Substitutions in an antibody Fv against a 2Fe-2S protein

The target was a 2Fe-2S iron-sulfur cluster binding domain-containing protein from Chitinophagaceae.

Target sequence: MQQKDISITVLIDEDRYELNTYEREYRNVMALIQDNLCPDEFGECGGQGRCCTCLVEVLNKNIELPAPQGNEAATLAKHHVTGPARRLSCHLLIDRKLNNLEIKLCRE

Starting Fv, with heavy (H:) and light (L:) chains each numbered sequentially: VH: EVQLVESGGGLMRPGGSLKLSCAASGFTVSDYLMSWVRQTPEKRLEWVAYIDPGDGNAYYADTEKGRFTISRDNAKNTLYLQLSSLKIEDTAMYYCVRDEDGDDGRLYWGQGTSVTVSS VL: DIKMTQSPSSMYASLGERVTFTCKASQDIHNWFSWFQQRPGKSPKTLIYRASTLADGVPSRFSGSGSGQDYSLTISSLEYEDMGVYFCLQNLKLPLTFGGGTKLELK

The two are predicted to dock like this:
């Protein structure tokens, strides 16, 4: 059993959750959130990146995230989502660079 | 149009080495999670290795760790699997797979390349 | 690792018959689940992804259902071209794991 050495903090409304995982335990951040928190109406497209129900806001100011990949940029543009801090959690692969990630679920 | 064409399979003796290739077209290989999946003669499907988009971090099934190497050549838009220290149990059809983490939500499979290990 | 158990391992059915395959995951996988068809001598082909979404080009006689740990694939009216092996897959957690397959043969 690998040690859970990656910490991701998730804010849902006013509640704060600290999730501990290890590199590649979950397919992506959306899967981690669904398995641990099961939020209502989260991830309606099932991680295909075609809707914005898995949208999160990255609260960290100095974290280096991979560039949007696949259809992420197109989906964000289609739904008029702007700014570099807003990402689809289904396109955030969990590796060591995501340690100490702080994200807020975007419910709008 | 997404296409994946594997090549490089063959008949090998135990202990041998072989390099499989997967020529990709219709997309950029480094933008997607790419995998090798094999199908045994008993028709079981087994994940072998995958390589992350962007940085190219590689991950391997425990039974193949240390013997196989996944890599890619972005200039040729080609995925590779280097097989070393081959065992009879490595006999399988090897498929190149584009894993969809966001586009149309499905896996794209190549046609496969056959590896047979026998004495 | 998440274990995927398919039932039955093989099945005989007649043309026009309604057939259902099942697949059970060892934990809740939140619809991170796909069905694949492999015709004899061919590579696997995606039928269903996200438990219930039909892949482009797949006939509407195929449908997927289920949630949690229990998933099903249904062919509403069997056609000759549907003969082959059907595999399920979970992709919630890595490594990706496949079911053992269900072989469908003409009766």

Every structure and outcome here was computed, and no affinity was measured.

The first variant combined H:Gly102Ser in CDR-H3 with L:Arg50Tyr in CDR-L2 and was, by the model, about as likely to bind as its parent, the starting design. The serine settled against target Gln48. The tyrosine kept the arginine's contact with target Gly46, adding Cys45 and a hydrogen bond to the Gly43 backbone. These extra contacts brought no evident benefit, and the parent stayed.

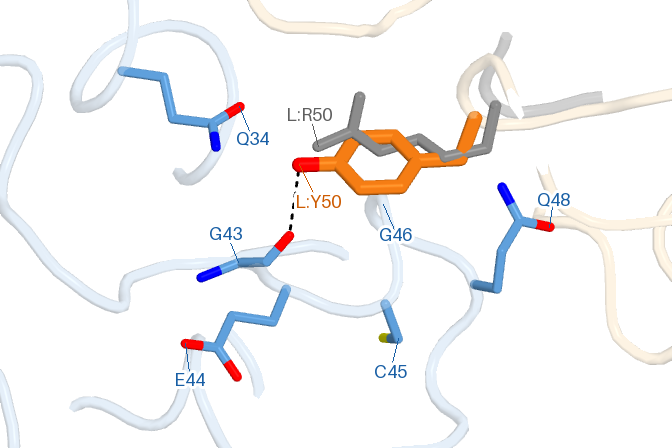
L:Arg50Tyr is shown near target Gly43, Cys45 and Gly46, with the old side chain gray, the new one orange and target residues blue. These views use one predicted model apiece and draw its polar contacts as dashes; a bond that most other predictions lack is treated as absent in the text.

Pairing H:Tyr59Trp in CDR-H2 with H:Asp99Glu in CDR-H3 left the predicted chance of binding much the same. Tryptophan still lay against target Arg24 but gave up the tyrosine's hydrogen bond to Glu23. Glutamate preserved the salt bridge to target Arg27, suggesting that either acid could serve. Neither substitution was kept.

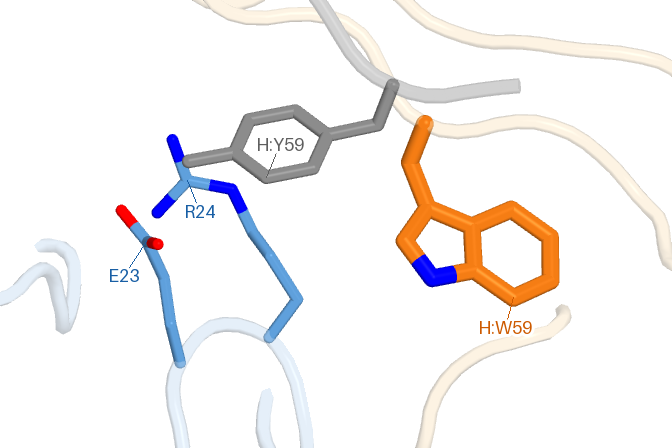
H:Tyr59Trp is shown beside target Glu23 and Arg24.

H:Asp101Gly and H:Asp103Leu, both in CDR-H3, made binding more likely in the model, and this variant became the parent. Glycine surrendered a salt bridge to target Arg27, while leucine traded a backbone hydrogen bond to target Arg50 for packing against Met30 and Cys90. H:Gly102 and H:Asp104 gained backbone hydrogen bonds to target Arg27, so a more flexible loop may have settled around that arginine.

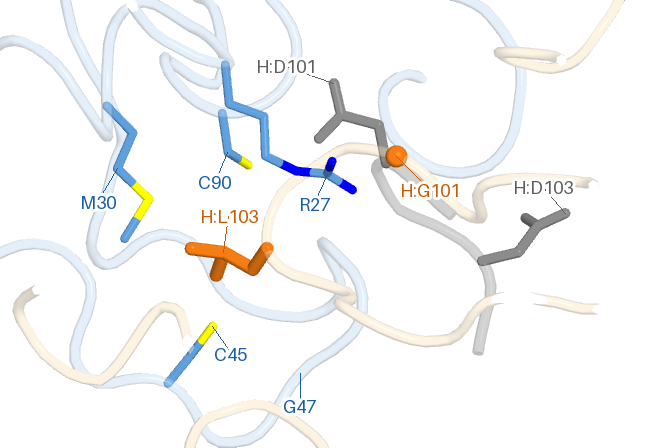
H:Asp103Leu and H:Asp101Gly are shown near target Arg27, Met30 and Cys90, with the old binder laid onto the new pose.

With H:Arg106Lys in CDR-H3 and L:Leu94Ile in CDR-L3, the Fv was predicted less likely to bind, and both were dropped. Neither residue at H:106 held a steady contact. Isoleucine kept the backbone bond to target Glu25 but packed against Tyr22 and Glu25 instead of Arg24. The pose shifted, bringing H:Asp52 near the like-charged target Glu23, perhaps because isoleucine's branching fitted differently.

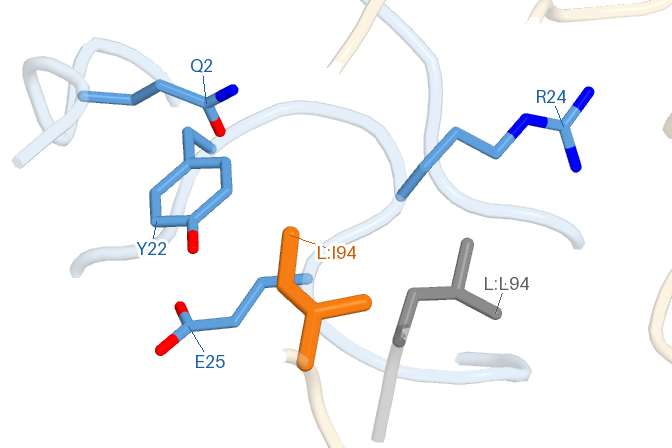
L:Leu94Ile is shown with target Tyr22, Arg24 and Glu25.

Next came H:Asp104Tyr with L:Arg50Val, which lowered the modelled likelihood of binding. The new side chains reached target Gly47 and Gly46, respectively, but H:102 and H:104 lost their backbone bonds to target Arg27, and H:Leu103 left Met30. Packing on the glycines apparently could not repay that disruption, and the parent stood.

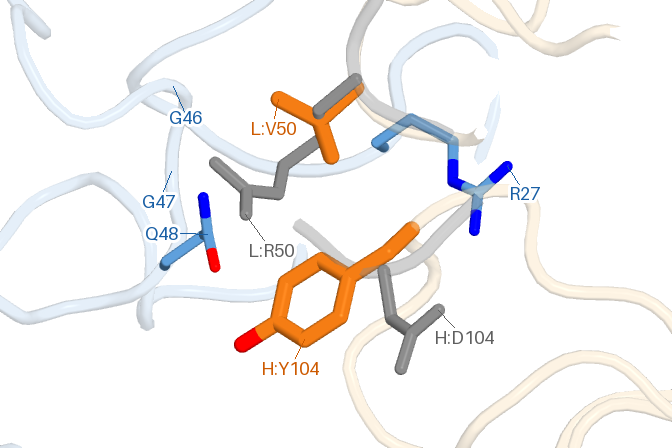
H:Asp104Tyr and L:Arg50Val are shown near target Arg27, Gly46 and Gly47, with the old binder laid onto the new pose.

The reversion H:Leu103Asp, together with L:Trp32Tyr in CDR-L1 and L:Asn91Gln in CDR-L3, gave a new parent that the model found more likely to bind. Aspartate packed against target Met30 and Cys90 as leucine had, so that contact did not require a hydrophobic residue. The smaller tyrosine lay along the target helix at Met30, Ala31 and Gln34, without tryptophan's Gln34 hydrogen bond or Arg27 contact. Glutamine only grazed target Arg27, where asparagine had packed. These contacts did not explain the gain.

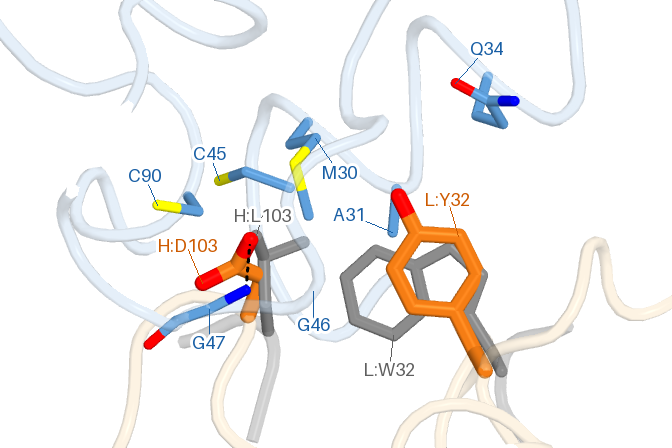
L:Trp32Tyr and H:Leu103Asp are shown with target Met30, Ala31, Gln34 and Cys90.

H:Asp104Gln and the framework substitution L:Tyr49Gln made binding neither more nor less likely, by the model, and were set aside. H:104 exchanged its backbone bond to target Arg27 for contact with Gly47, suggesting that this bond was dispensable. L:49 had no steady contact before or after.

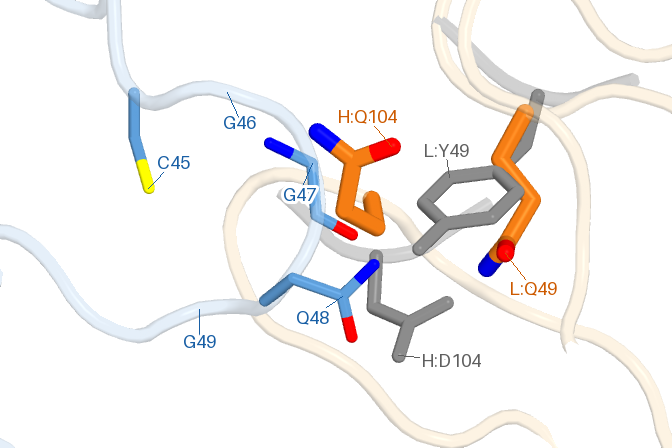
H:Asp104Gln and L:Tyr49Gln are shown by the target loop from Cys45 to Gly49.

A variant carrying H:Asp99Tyr and H:Gly102Arg was computed to be far less likely to bind and was discarded. Tyrosine rested against target Arg27 but could not replace the salt bridge. Arginine engaged target His91, which glycine had only brushed, while neighbouring loop residues lost contacts with target Cys90 and Arg27. Lost charge pairing, added bulk or both could have been responsible.

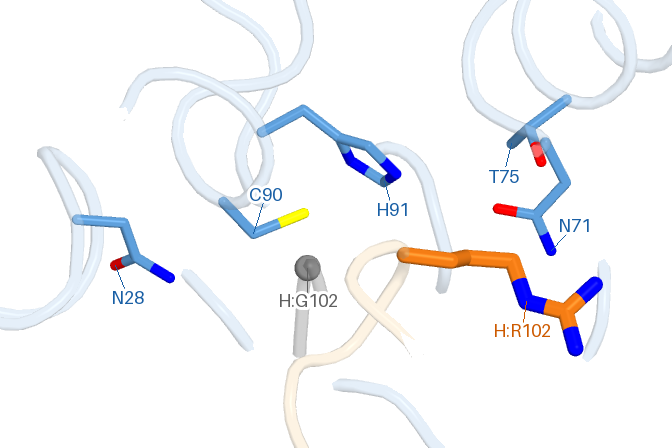
H:Gly102Arg is shown near target Asn28, Cys90 and His91.

H:Tyr59Trp returned alongside L:Leu96Asp in CDR-L3, and the predicted likelihood of binding hardly moved. Tryptophan again kept target Arg24 and lost Glu23, so that hydrogen bond seemed to matter little. The aspartate, replacing a leucine with no steady contact, only skimmed target Arg27 and formed no salt bridge. The parent was retained.

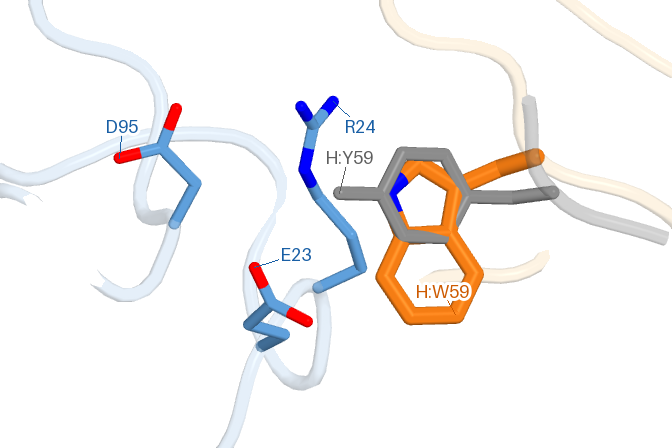
H:Tyr59Trp is shown with target Glu23, Arg24 and Asp95.

Combining H:Tyr59Ser with H:Asp99Leu made the Fv less likely to bind in the model, so neither went forward. Serine lost the tyrosine's hold on target Glu23 and most of its contact with Arg24. Leucine, though similar to aspartate in shape, had no charge to offer target Arg27. H:Asp103 also left target Met30 and Cys90, hinting that the salt bridge had helped position the loop.

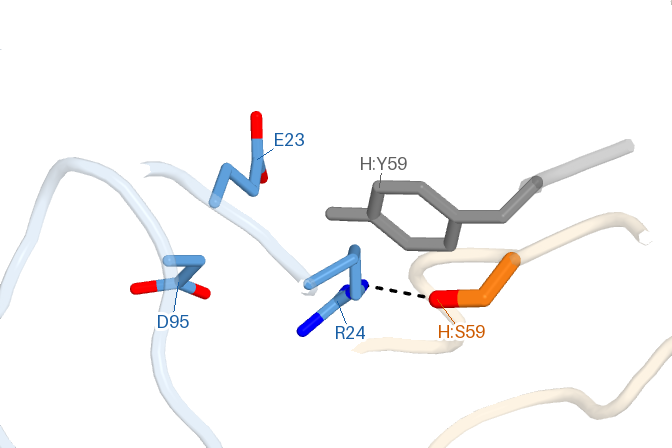
H:Tyr59Ser is shown with target Glu23, Arg24 and Asp95.

After H:Asp99Gln and H:Gly101Ala, the model judged binding far less likely, and the parent stayed. Alanine gained a backbone hydrogen bond to target His91, which glycine had scarcely touched. Neutral glutamine, however, lost the salt bridge to target Arg27, and the backbone bonds from H:Asp104 and L:Leu92 to that residue went too. This again implicated the acid, without isolating it.

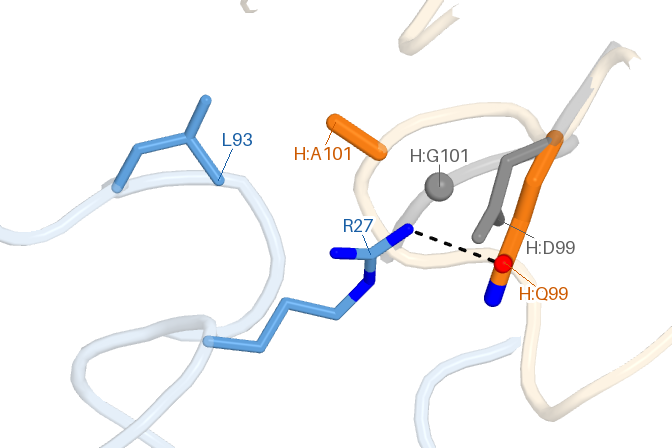
H:Gly101Ala and H:Asp99Gln are shown with target Arg27 and Leu93.

H:Pro53Lys in CDR-H2, L:Tyr49Thr and L:Leu96Asn together left the modelled chance of binding about level and were not kept. Lysine largely lost the proline's packing on target Leu93, while the light-chain positions made little or no contact. The salt bridge from H:Asp55 to target Lys97 also disappeared, suggesting that this patch tolerated rearrangement.

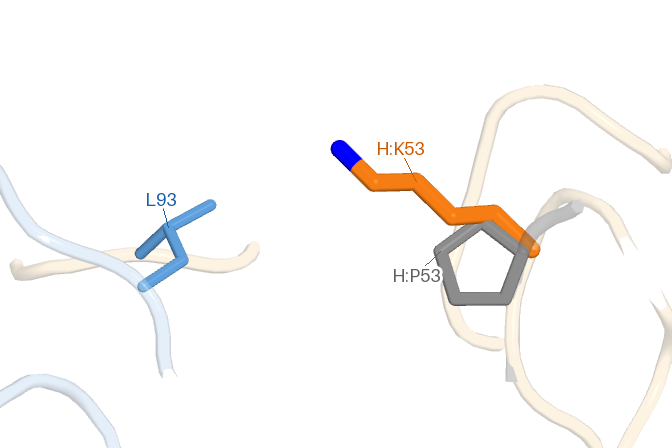
H:Pro53Lys is shown beside target Leu93, with the old binder laid onto the new pose.

H:Gly105Val in CDR-H3 and L:Thr53Asn in CDR-L2 produced a variant more likely to bind, by the model, and it became the parent. Valine packed against target Arg27, where glycine had made no steady contact. Threonine had only brushed target Gln48, whereas asparagine's amide hydrogen-bonded to it and to the Gly46 backbone, a good match for a glycine-rich loop. H:Gly102 regained its backbone bond to target Arg27, although H:Tyr50, H:Tyr59 and H:Asp104 lost hydrogen bonds. Either substitution, or both, could have supplied the gain.

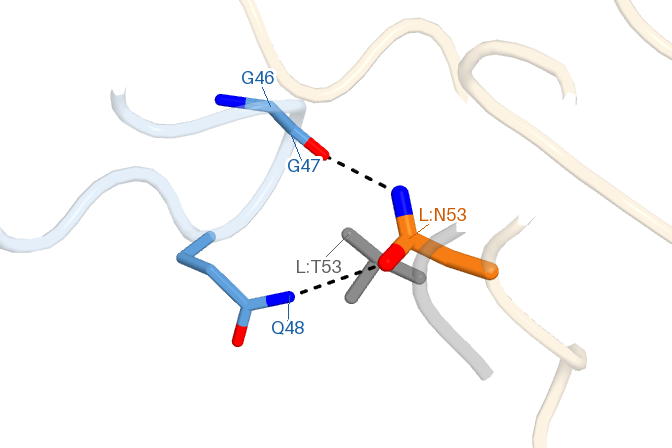
L:Thr53Asn is shown with target Gly46, Gly47 and Gln48.

H:Leu33Val in CDR-H1 with H:Tyr50Arg in CDR-H2 sharply reduced the predicted likelihood of binding, and both were dropped. Valine lost the leucine's faint contact with target Arg24. Arginine replaced a lightly touching tyrosine with a positive charge close to target Arg27, and H:Asp52 lost its salt bridge to Arg24. Charge repulsion was a plausible cause.

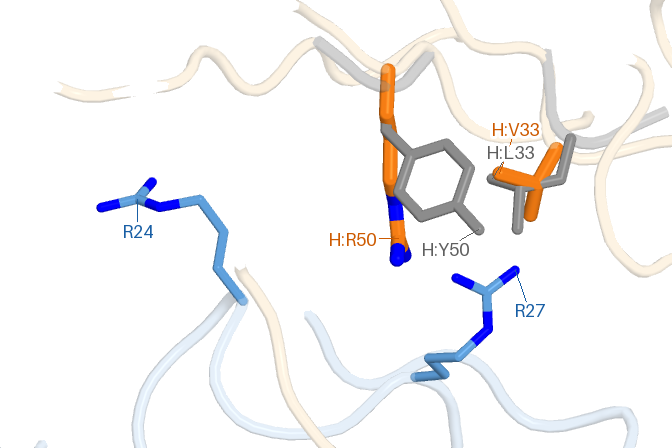
H:Tyr50Arg and H:Leu33Val are shown near target Arg24 and Arg27.

When H:Asp99Glu was paired with L:Lys93Phe in CDR-L3, binding became far less likely in the model, and the parent stood. Glutamate kept the salt bridge to target Arg27. Phenylalanine packed against target Tyr26 and Asp35 but lost the lysine's salt bridge to Glu25. Since the glutamate had been tolerated earlier, albeit in another parent, losing the lysine seemed the likelier cause.

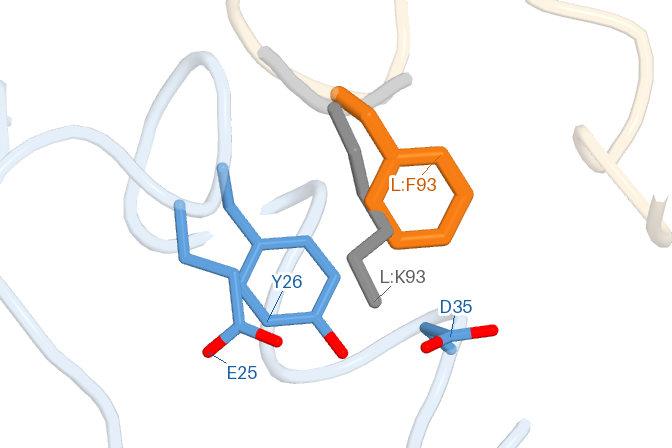
L:Lys93Phe is shown with target Glu25, Tyr26 and Asp35.

The best design overall carried H:Asp101Gly, H:Gly105Val, L:Trp32Tyr, L:Thr53Asn and L:Asn91Gln. By the model, it was far more likely to bind than the starting Fv, and its interface was predicted with confidence.

Final sequence: VH: EVQLVESGGGLMRPGGSLKLSCAASGFTVSDYLMSWVRQTPEKRLEWVAYIDPGDGNAYYADTEKGRFTISRDNAKNTLYLQLSSLKIEDTAMYYCVRDEGGDDVRLYWGQGTSVTVSS VL: DIKMTQSPSSMYASLGERVTFTCKASQDIHNYFSWFQQRPGKSPKTLIYRASNLADGVPSRFSGSGSGQDYSLTISSLEYEDMGVYFCLQQLKLPLTFGGGTKLELK

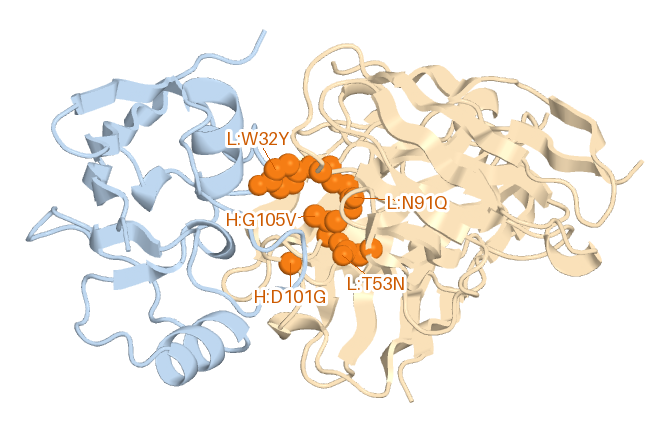
The final complex is shown with the target pale blue, the binder pale orange and side chains that differ from the start as orange spheres.

So what did this target want from a binder? The predictions favored an interface built around target Arg27, with an acid at H:99, a small hydrophobic side chain at H:105, flexible glycines at H:101 and H:102, and backbone pairing from L:Leu92. Beside it, they favored lysine at L:93 for target Glu25, with leucine at L:94 and aspartate at H:52 for target Arg24. Tyrosine at L:32 suited the target helix from Met30 to Gln34, and asparagine at L:53 suited the loop at Gly46 and Gln48.

The predictions disfavored neutral residues at H:99, a positive charge at H:50, an aromatic replacement for L:Lys93, and bulky CDR-H3 substitutions that loosened the loop's hold on target Arg27. Because the substitutions always came in groups, each preference remained an inference, but new packing repeatedly failed to make up for lost charge pairing at H:99 or L:93.